Substitutions in a minibinder against a YfiR family protein

The binder covers a largely nonpolar, helical surface on a YfiR family protein from Sphaerotilaceae, bordered by strands and loops that carry charged side chains. It is a 66-residue minibinder that meets this surface with two helices.

Target sequence: MTMLLRRSVLLALALGCAAARAAGDDDGNVEYQVKAAFVCKFGNYIDWPPHALGNGGEPFRIGVLASIGVVEEFRRTAAASSVGGRPVDVKRLSRGESLDGLHVVFVSRGMSAHTADVIAASQGRPVLTVTELDPGGATGMINFVVIDDKVRFDVLLAPAVQSGLKISVRLLGVARRVEGRS

Starting binder sequence: MERELREEIKKTALEMYEMFKTMVKRFDAENGDDDDPEKRERQRRRRRMLLGNIDDAREMFQLQQQ

This is the structural model for those sequences.
Amino acid sequence: MTMLLRRSVLLALALGCAAARAAGDDDGNVEYQVKAAFVCKFGNYIDWPPHALGNGGEPFRIGVLASIGVVEEFRRTAAASSVGGRPVDVKRLSRGESLDGLHVVFVSRGMSAHTADVIAASQGRPVLTVTELDPGGATGMINFVVIDDKVRFDVLLAPAVQSGLKISVRLLGVARRVEGRS
Amino acid sequence: MERELREEIKKTALEMYEMFKTMVKRFDAENGDDDDPEKRERQRRRRRMLLGNIDDAREMFQLQQQ
């Protein structure tokens, strides 16, 4: 029974705990704060087809297909946001859930395997599809990219037009890329 | 017509700038002064994304004034 053995065990446990806490503190939280801020404002830059937002008095609804941590970040951001004077309501989506009543659907990177199903479900509906996929895959109408520690986004006009959404030139003017203008 | 488009883009860039400035203020309030140098360095790195997006918004605004 030596004092050195007790000290070694305590040091190992302390180092292990510190490493676990440091590994849990990531930059992803700030990234989703920025993306949520954008998503909660996008509806202000869209001409919605008639009756898509209802008769007034109803909230603007964002469906979020993501982990609960990402959803909670969207809810926190939404609490301080409005679209056309409407409060913003956030609903956590399950895989395969109906998009009825939604105006925006965000598909997180962790749920990216379901992107094609979400896009297919959105066709013919006035629903803005937002993704965060790496280049090379089929994306939503708006796709976030992170470049040089900055959140930027690309816009695909053809799917938006096909869904009856007119994305304002004001938003297009600050996008990284816009495809389908001509 | 082009003048009107430039003003609309300037308004959007300003809105983004103010949005990100507000997010920095909130970040700083939640992560105030901290004695731990390692925590301060982590907070500085996390803050970089907000500052980067502020710079983007400022640059977009300035481009429309030419």
């Amino acid at each position: 029974m030596t004092m050195l053995l007790r000290r070694s065990v305590l040091l190992a446990l302390a180092l292990g705990c510190a490493a676990a806490r440091a590994a849990g503190d990531d930059d992803g939280n700030v990234e989703y704060q920025v993306k949520a801020a954008f998503v909660c404002k996008f509806g202000n830059y869209i001409d919605w087809p008639p009756h898509a937002l209802g008769n007034g008095g109803e909230p603007f609804r964002i469906g979020v297909l993501a982990s609960i941590g990402v959803v909670e970040e969207f809810r926190r951001t939404a609490a301080a946001s409005s679209v056309g004077g409407r409060p913003v309501d956030v609903k956590r989506l399950s895989r395969g859930e109906s998009l009825d009543g939604l105006h925006v659907v965000f598909v997180s990177r962790g749920m990216s395997a379901h992107t094609a199903d979400v896009i297919a479900a959105s066709q013919g509906r006035p629903v803005l599809t937002v993704t965060e996929l790496d280049p090379g895959g089929a994306t939503g109408m708006i796709n976030f990219v992170v470049i040089d520690d900055k959140v930027r986004f690309d816009v695909l006009l053809a799917p938006a037009v096909q869904s009856g959404l007119k994305i304002s030139v004001r938003l297009l003017g600050v996008a990284r890329r816009v495809e389908g203008r001509s | 017509m082009e003048r009107e488009l430039r003003e609309e883009i300037k308004k959007t860039a300003l809105e983004m700038y103010e949005m990100f400035k507000t997010m920095v203020k909130r970040f700083d309030a939640e992560n105030g002064d901290d004695d731990d140098p390692e925590k301060r360095e982590r907070q500085r790195r996390r803050r970089r994304m907000l500052l980067g997006n502020i710079d983007d918004a400022r640059e977009m605004f300035q481009l429309q004034q030419q």

All structures here are predicted, and every verdict on binding is computed from them, not measured. Each design modifies the running best, initially the starting binder.

1. Gln64 to Phe replaces a residue near the end of binder helix 2 that has no steady target contact. Is predicted binding diminished? Result: Yes, greatly. Phe64 only grazes target Gly173, and the contacts do not explain so large a loss. The starting binder stays.

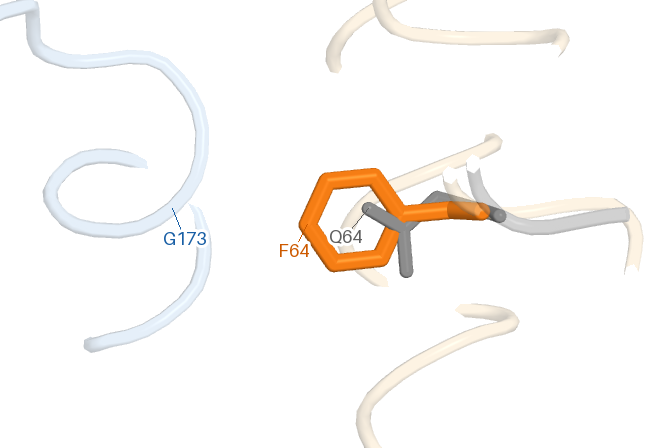
Gln64 to Phe near target Gly173, with the old binder laid onto the new pose, the old side chain gray, the new one orange and target residues blue. These views use one predicted model apiece and draw its polar contacts as dashes; the text goes by what most predictions agree on, which may be fewer bonds.

2. This design combines Glu8 to Gln, Asp33 to Gly and Asn53 to Val. Glu8 lies against target Arg170, and loop residue Asp33 has no steady partner. Asn53 touches target Lys150 and hydrogen-bonds to the backbone of target Val151. Is predicted binding preserved? Result: No, it is sharply reduced, and the design is dropped. No reliable pose emerges. Valine's side chain cannot make the hydrogen bond, a plausible cause, though the three substitutions are not separated here.

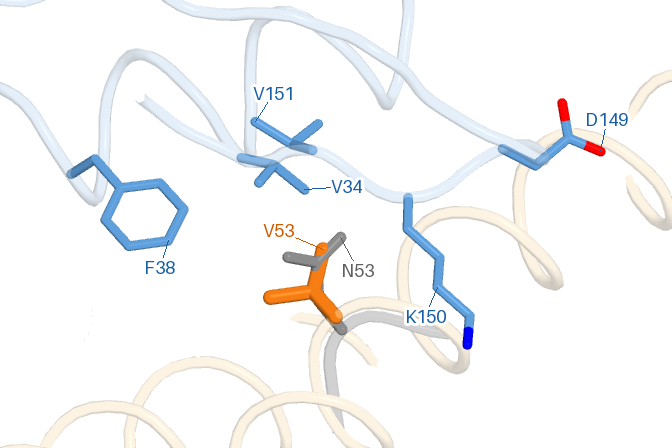
Asn53 to Val, with target Val34, Phe38, Asp149, Lys150 and Val151.

3. Phe20 to Gly removes a helix 1 ring that rests on target Val34 and Phe38. Is the variant expected to hold onto the target as well as before? Result: No, far less well, so Phe20 stays. The binder cannot be placed with confidence. Glycine probably leaves the nonpolar patch uncovered and may also loosen the helix.

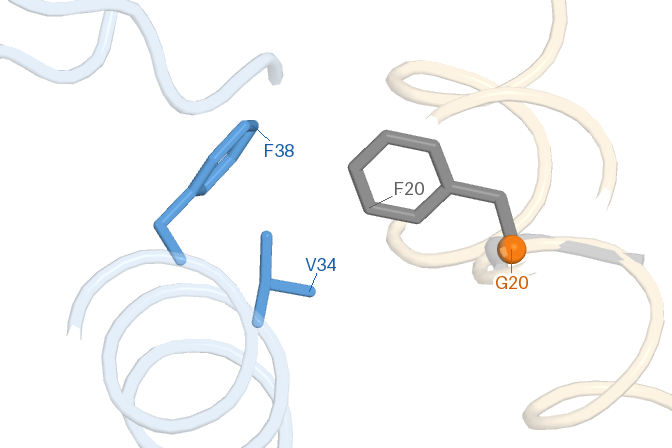
Phe20 to Gly, with target Val34 and Phe38.

4. Gly52 to Asn adds a side chain where helix 2 just brushes target Lys150. Would this variant be preferred over the running best? Result: Yes, it is predicted to bind better and becomes the running best. Asn52 hydrogen-bonds to the backbone of target Asp148 and Asp149. A short, neutral amide seems well suited to gripping this acidic loop without being repelled.

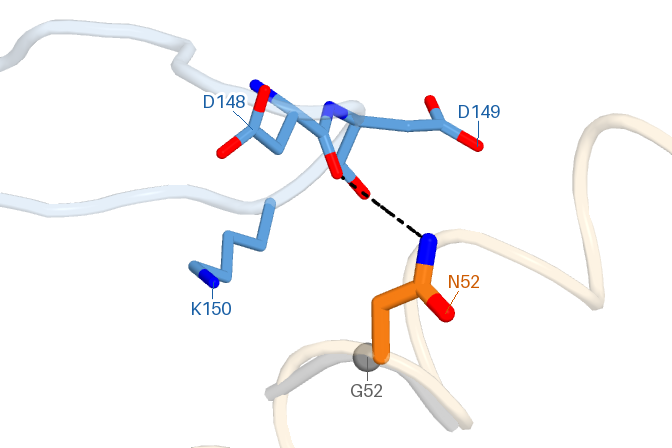
Gly52 to Asn beside target Asp148, Asp149 and Lys150.

5. Asn52 to Tyr exchanges that amide, bonded to the target loop, for an aromatic ring. Is it true that this would impair recognition? Result: True, predicted recognition is severely impaired, and Asn52 is kept. Tyr52 leans on target Asp149 without either hydrogen bond, and the pose shifts. Binder Asn53 gains a bond to that aspartate's backbone, but binder Arg26 and Met49 leave target Arg76 and Val151, respectively. The ring may be too bulky here.

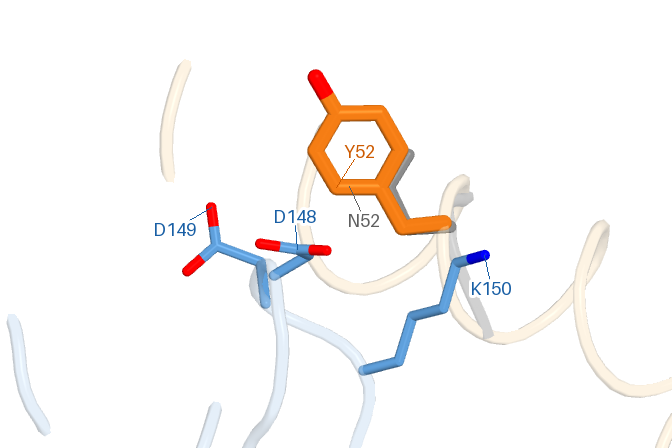
Asn52 to Tyr near target Asp148, Asp149 and Lys150, with the old binder laid onto the new pose.

6. Arg46 to Lys alters a helix 2 residue lying against target Val30. Does the variant lose or gain predicted affinity? Result: Neither, and Arg46 stays. Lys46 keeps the contact and hydrogen-bonds to the backbone of target Asp26. Binder Arg48 gains a salt bridge to target Asp149, while binder Arg26 leaves target Arg76. One long, positive side chain apparently stands in for the other.

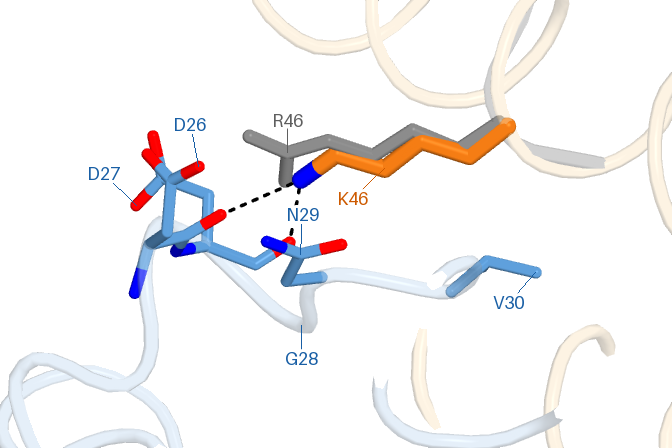
Arg46 to Lys near target Asp26 through Val30, with the old binder laid onto the new pose.

7. Met19 to Lys puts a charge on helix 1 where it meets target Ala37, Phe38 and Lys41. Is predicted binding diminished? Result: Yes, greatly, so Met19 remains. No dependable pose is found. Burying a positive charge among nonpolar groups, beside the target's own lysine, is probably costly.

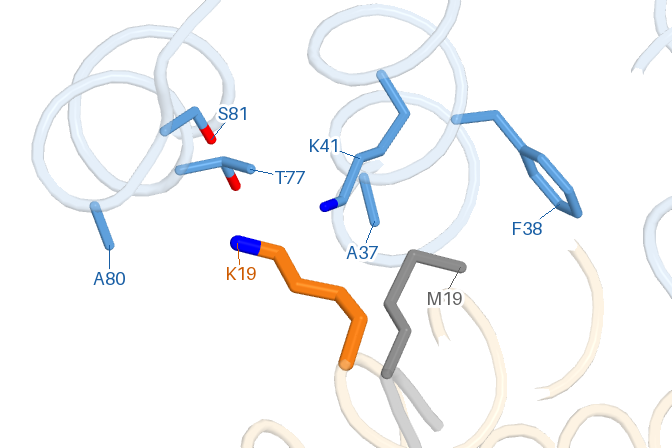
Met19 to Lys, with target residues including Ala37, Phe38 and Lys41.

8. Ile9 to Tyr, Met19 to Phe and Leu50 to Ile come together. Ile9 touches target Gly173, Met19 meets target Ala37, Phe38 and Lys41, and Leu50 touches target Val30. Is predicted binding preserved? Result: No, it is much reduced, and none is kept. The binder's placement becomes uncertain. The new rings may crowd a close fit, but no single substitution can be blamed.

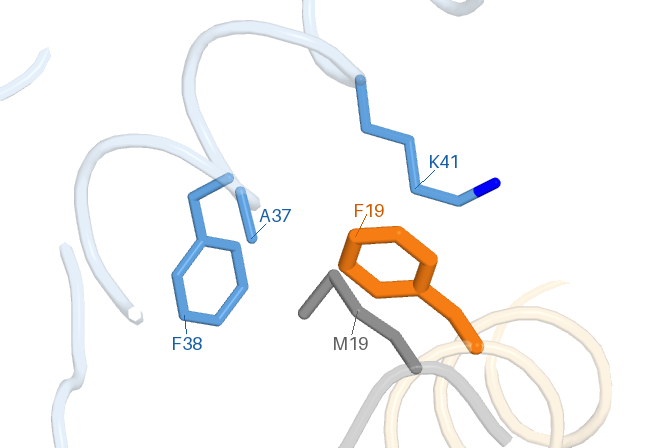
Met19 to Phe, with target Ala37, Phe38 and Lys41.

9. Asn53 to Val, now alone, replaces the helix 2 amide that touches target Lys150 and bonds to the backbone of target Val151. Is the variant expected to hold on as well as before? Result: No, far less well, and Asn53 stays. There is no trustworthy pose. This substitution is enough for a large loss, probably because the backbone hydrogen bond helps position the helix.

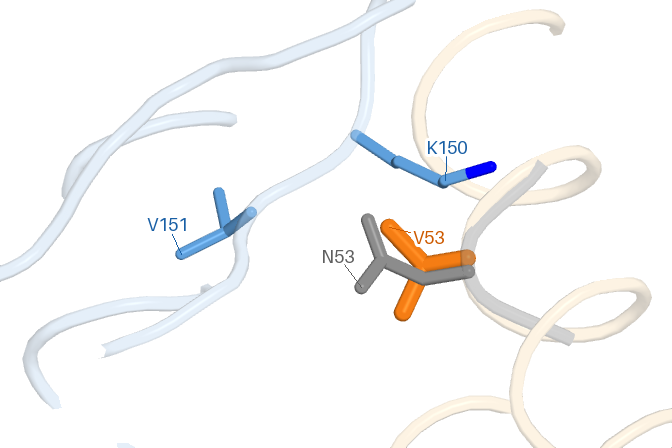
Asn53 to Val near target Lys150 and Val151, with the variant laid onto the earlier design's pose.

10. This design joins Met16 to Phe, Arg46 to Gln and Gln64 to Phe. Met16, on helix 1, contacts target Phe38 and Val174, Arg46 touches target Val30, and Gln64 has no steady partner. Would it be preferred over the running best? Result: Yes, it is predicted to bind better, and all three substitutions are carried forward. Phe16 keeps methionine's partners and adds target Tyr45, Phe153 and Leu171. Gln46 still touches target Val30, Phe64 skims target Gly173, and binder Arg42 gains a salt bridge to target Asp27. Fuller packing of an aromatic pocket by Phe16 is a likely reason, though its effect is not isolated. Phe64, unfavorable alone in design 1, may simply be tolerated here.

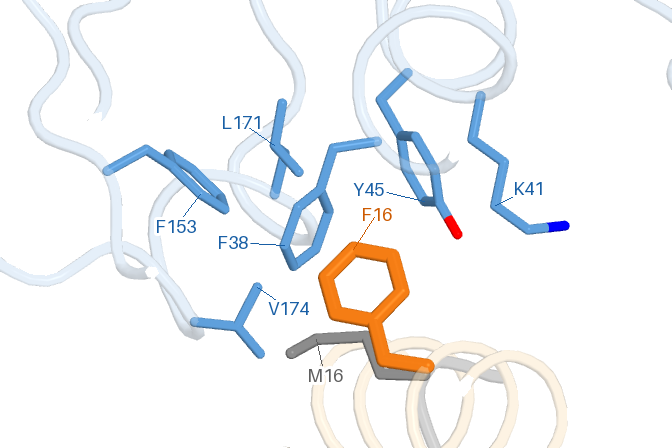
Met16 to Phe among target Phe38, Lys41, Tyr45, Phe153, Leu171 and Val174.

11. Glu30 to Ala, Arg42 to Glu and Asn52 to Asp each alter a charge. Glu30 and Arg42 form salt bridges with target Arg76 and Asp27, respectively, and Asn52 bonds to the backbone of target Asp148 and Asp149. Is it true that these would impair recognition? Result: True, predicted recognition is impaired, and the design is set aside. Both bridges and Asn52's bonds disappear, although binder Asn53 gains a backbone bond to target Asp149. Asp52 sits near that residue's negative charge, so repulsion may add to the cost.

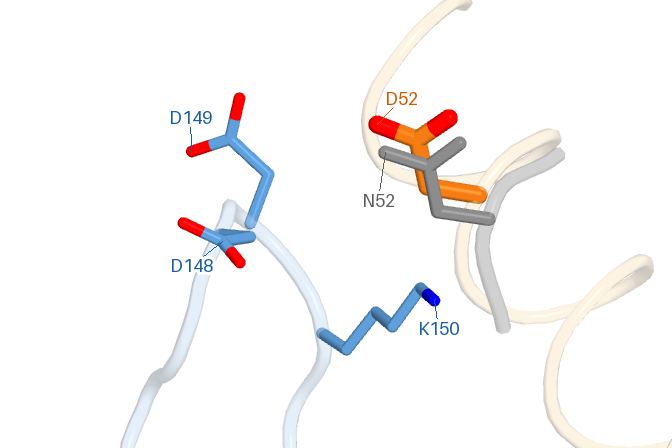
Asn52 to Asp beside target Asp148, Asp149 and Lys150.

12. Phe20 to Thr puts a small, polar side chain in place of the ring covering target Val34 and Phe38. Does the variant lose or gain predicted affinity? Result: It loses a great deal, and Phe20 is retained. Thr20 makes no steady contact. Binder Phe16 picks up target Lys41, but binder Arg42 leaves target Asp27 and binder Asn52 loses its bond to target Asp149. As with glycine, the likely problem is too little nonpolar bulk.

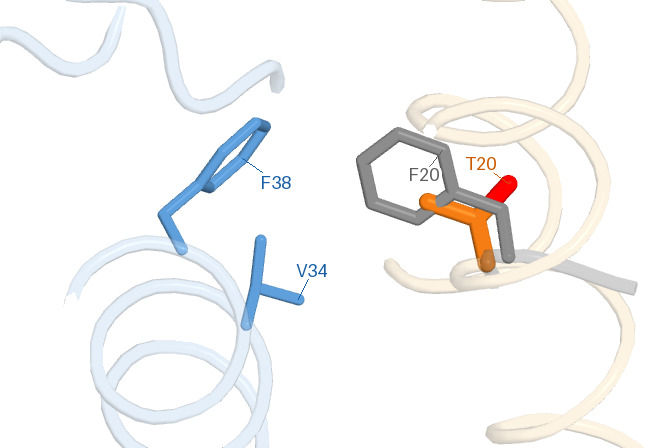
Phe20 to Thr, with target Val34 and Phe38.

13. Thr12 to Phe, Met23 to Tyr and Met49 to Leu are combined. Thr12 meets target Tyr45, Arg170 and Val174; Met23 meets target Gln33, Val34 and Ala37; Met49 meets target Glu31 and Asp149. Is predicted binding diminished? Result: Yes, greatly, and the running best stands. Phe12 loses target Arg170, Tyr23 loses target Val34, and Leu49 trades target Asp149 for Val34. Binder Phe16 gains target Lys41 but loses Tyr45, Leu171 and Val174, suggesting that the added rings lift it partly out of its pocket.

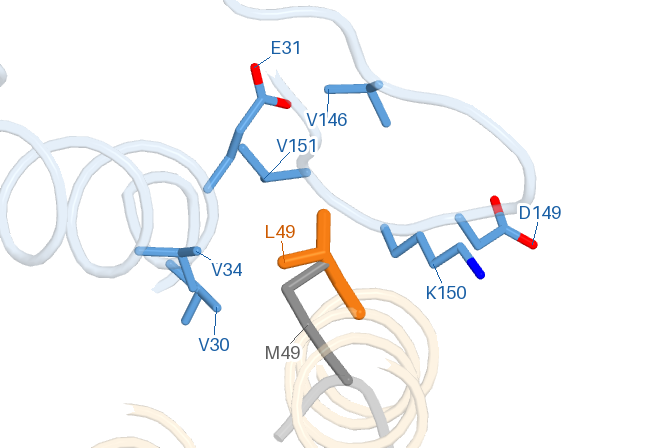
Met49 to Leu, with target residues including Glu31, Val34 and Asp149.

14. This design carries Asp35 to Thr, Arg42 to Asp and Met49 to Ile. Loop residue Asp35 has no steady partner, Arg42 pairs with target Asp27, and Met49 touches target Glu31 and Asp149. Is predicted binding preserved? Result: Yes, essentially preserved, though the design is not adopted. Thr35 and Asp42 make no steady contact, Ile49 rests on target Val30 and Asp149, and binder Gln46 bonds to the backbone of target Val30. The new contacts may offset the lost bridge, or the bridge may matter little.

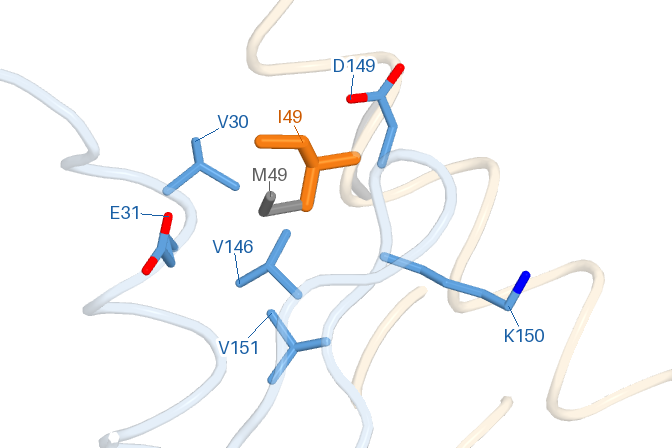
Met49 to Ile, with target residues including Val30, Glu31 and Asp149.

15. Phe16 to Val accompanies Arg26 to Lys and Arg48 to Asn. Phe16 fills the target's aromatic pocket, Arg26 lies near the like charge of target Arg76, and Arg48 forms a salt bridge with target Asp149. Is the variant expected to hold on as well as before? Result: No, it holds on less well and is dropped. Val16 reaches only target Phe38, while Lys26 and Asn48 have no steady partners. An underfilled pocket and the missing bridge could both contribute.

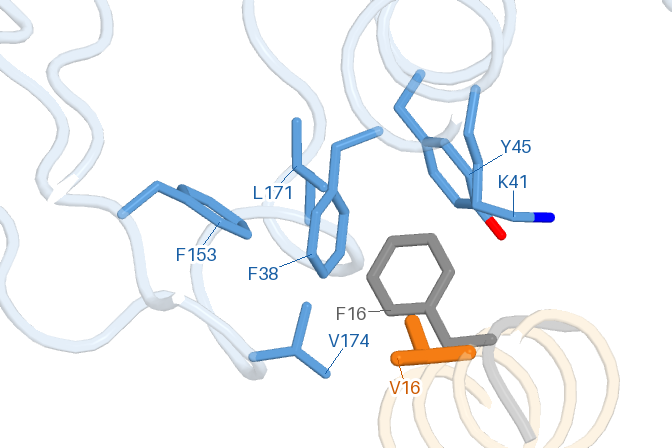
Phe16 to Val among target Phe38, Lys41, Tyr45, Phe153, Leu171 and Val174.

16. Glu30 to Ala, Gln43 to Val and Asn53 to Val come together. Glu30 pairs with target Arg76, Gln43 has no steady contact, and Asn53 engages target Lys150 and the Val151 backbone. Would this design be preferred over the running best? Result: No, the running best is predicted to bind far better and stays. Ala30 and Val43 have no steady partners, and Val53 touches target Val34 instead. Among other shifts, binder Met19 loses target Phe38 and binder Glu59 gains a salt bridge to target Lys150. Given design 9, losing Asn53 is the likeliest cause.

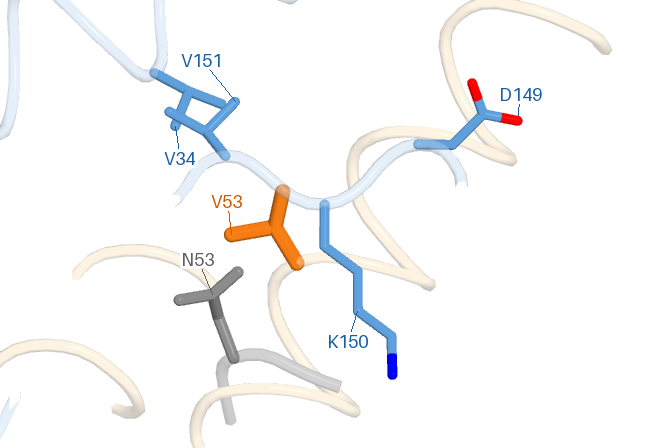
Asn53 to Val, with target Val34, Asp149, Lys150 and Val151.

17. Arg42 to Asp, alone, reverses the helix 2 charge paired with target Asp27. Is it true that this would impair recognition? Result: Not true; predicted recognition stays about level, and Arg42 is kept. Asp42 makes no steady contact, and binder Gln46 again bonds to the backbone of target Val30. This salt bridge appears dispensable, which hints that the loss in design 11 owes more to its other substitutions.

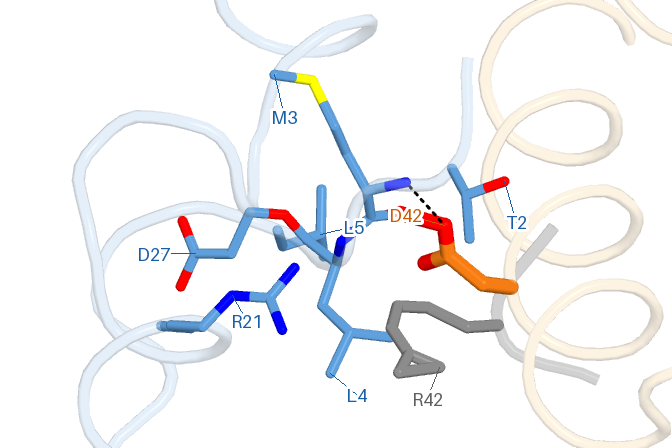
Arg42 to Asp, with target residues including Arg21 and Asp27.

The overall best is design 10, which carries Met16 to Phe, Arg46 to Gln, Gly52 to Asn and Gln64 to Phe. It is predicted to bind far better than the starting binder, with a confidently modelled interface.

Final binder sequence: MERELREEIKKTALEFYEMFKTMVKRFDAENGDDDDPEKRERQRRQRRMLLNNIDDAREMFQLFQQ

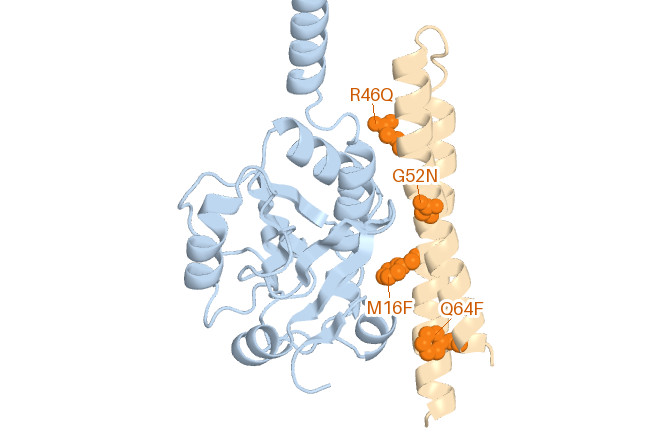
The whole final complex, with the target pale blue, the binder pale orange and side chains that differ from the start as orange spheres.

What does this target want from a binder? On binder helix 1, the predictions favor large nonpolar side chains around target Phe38: Phe20, Met19 and probably Phe16, whose support comes only from combined substitutions. On binder helix 2, they favor neutral amides that reach the target's backbone, with Asn52 at target Asp148 and Asp149, and Asn53 at target Val151. Binder positions 42 and 46 allow more freedom, and position 49 accepts isoleucine in one combination.

The predictions disfavor small residues at binder position 20, lysine at 19, tyrosine at 52 and valine at 53. Combined substitutions also suggest avoiding an acid at 52, valine at 16 and extra rings at 9, 12, 19 or 23. Phe64 is present in the best design, but nothing shows that it helps.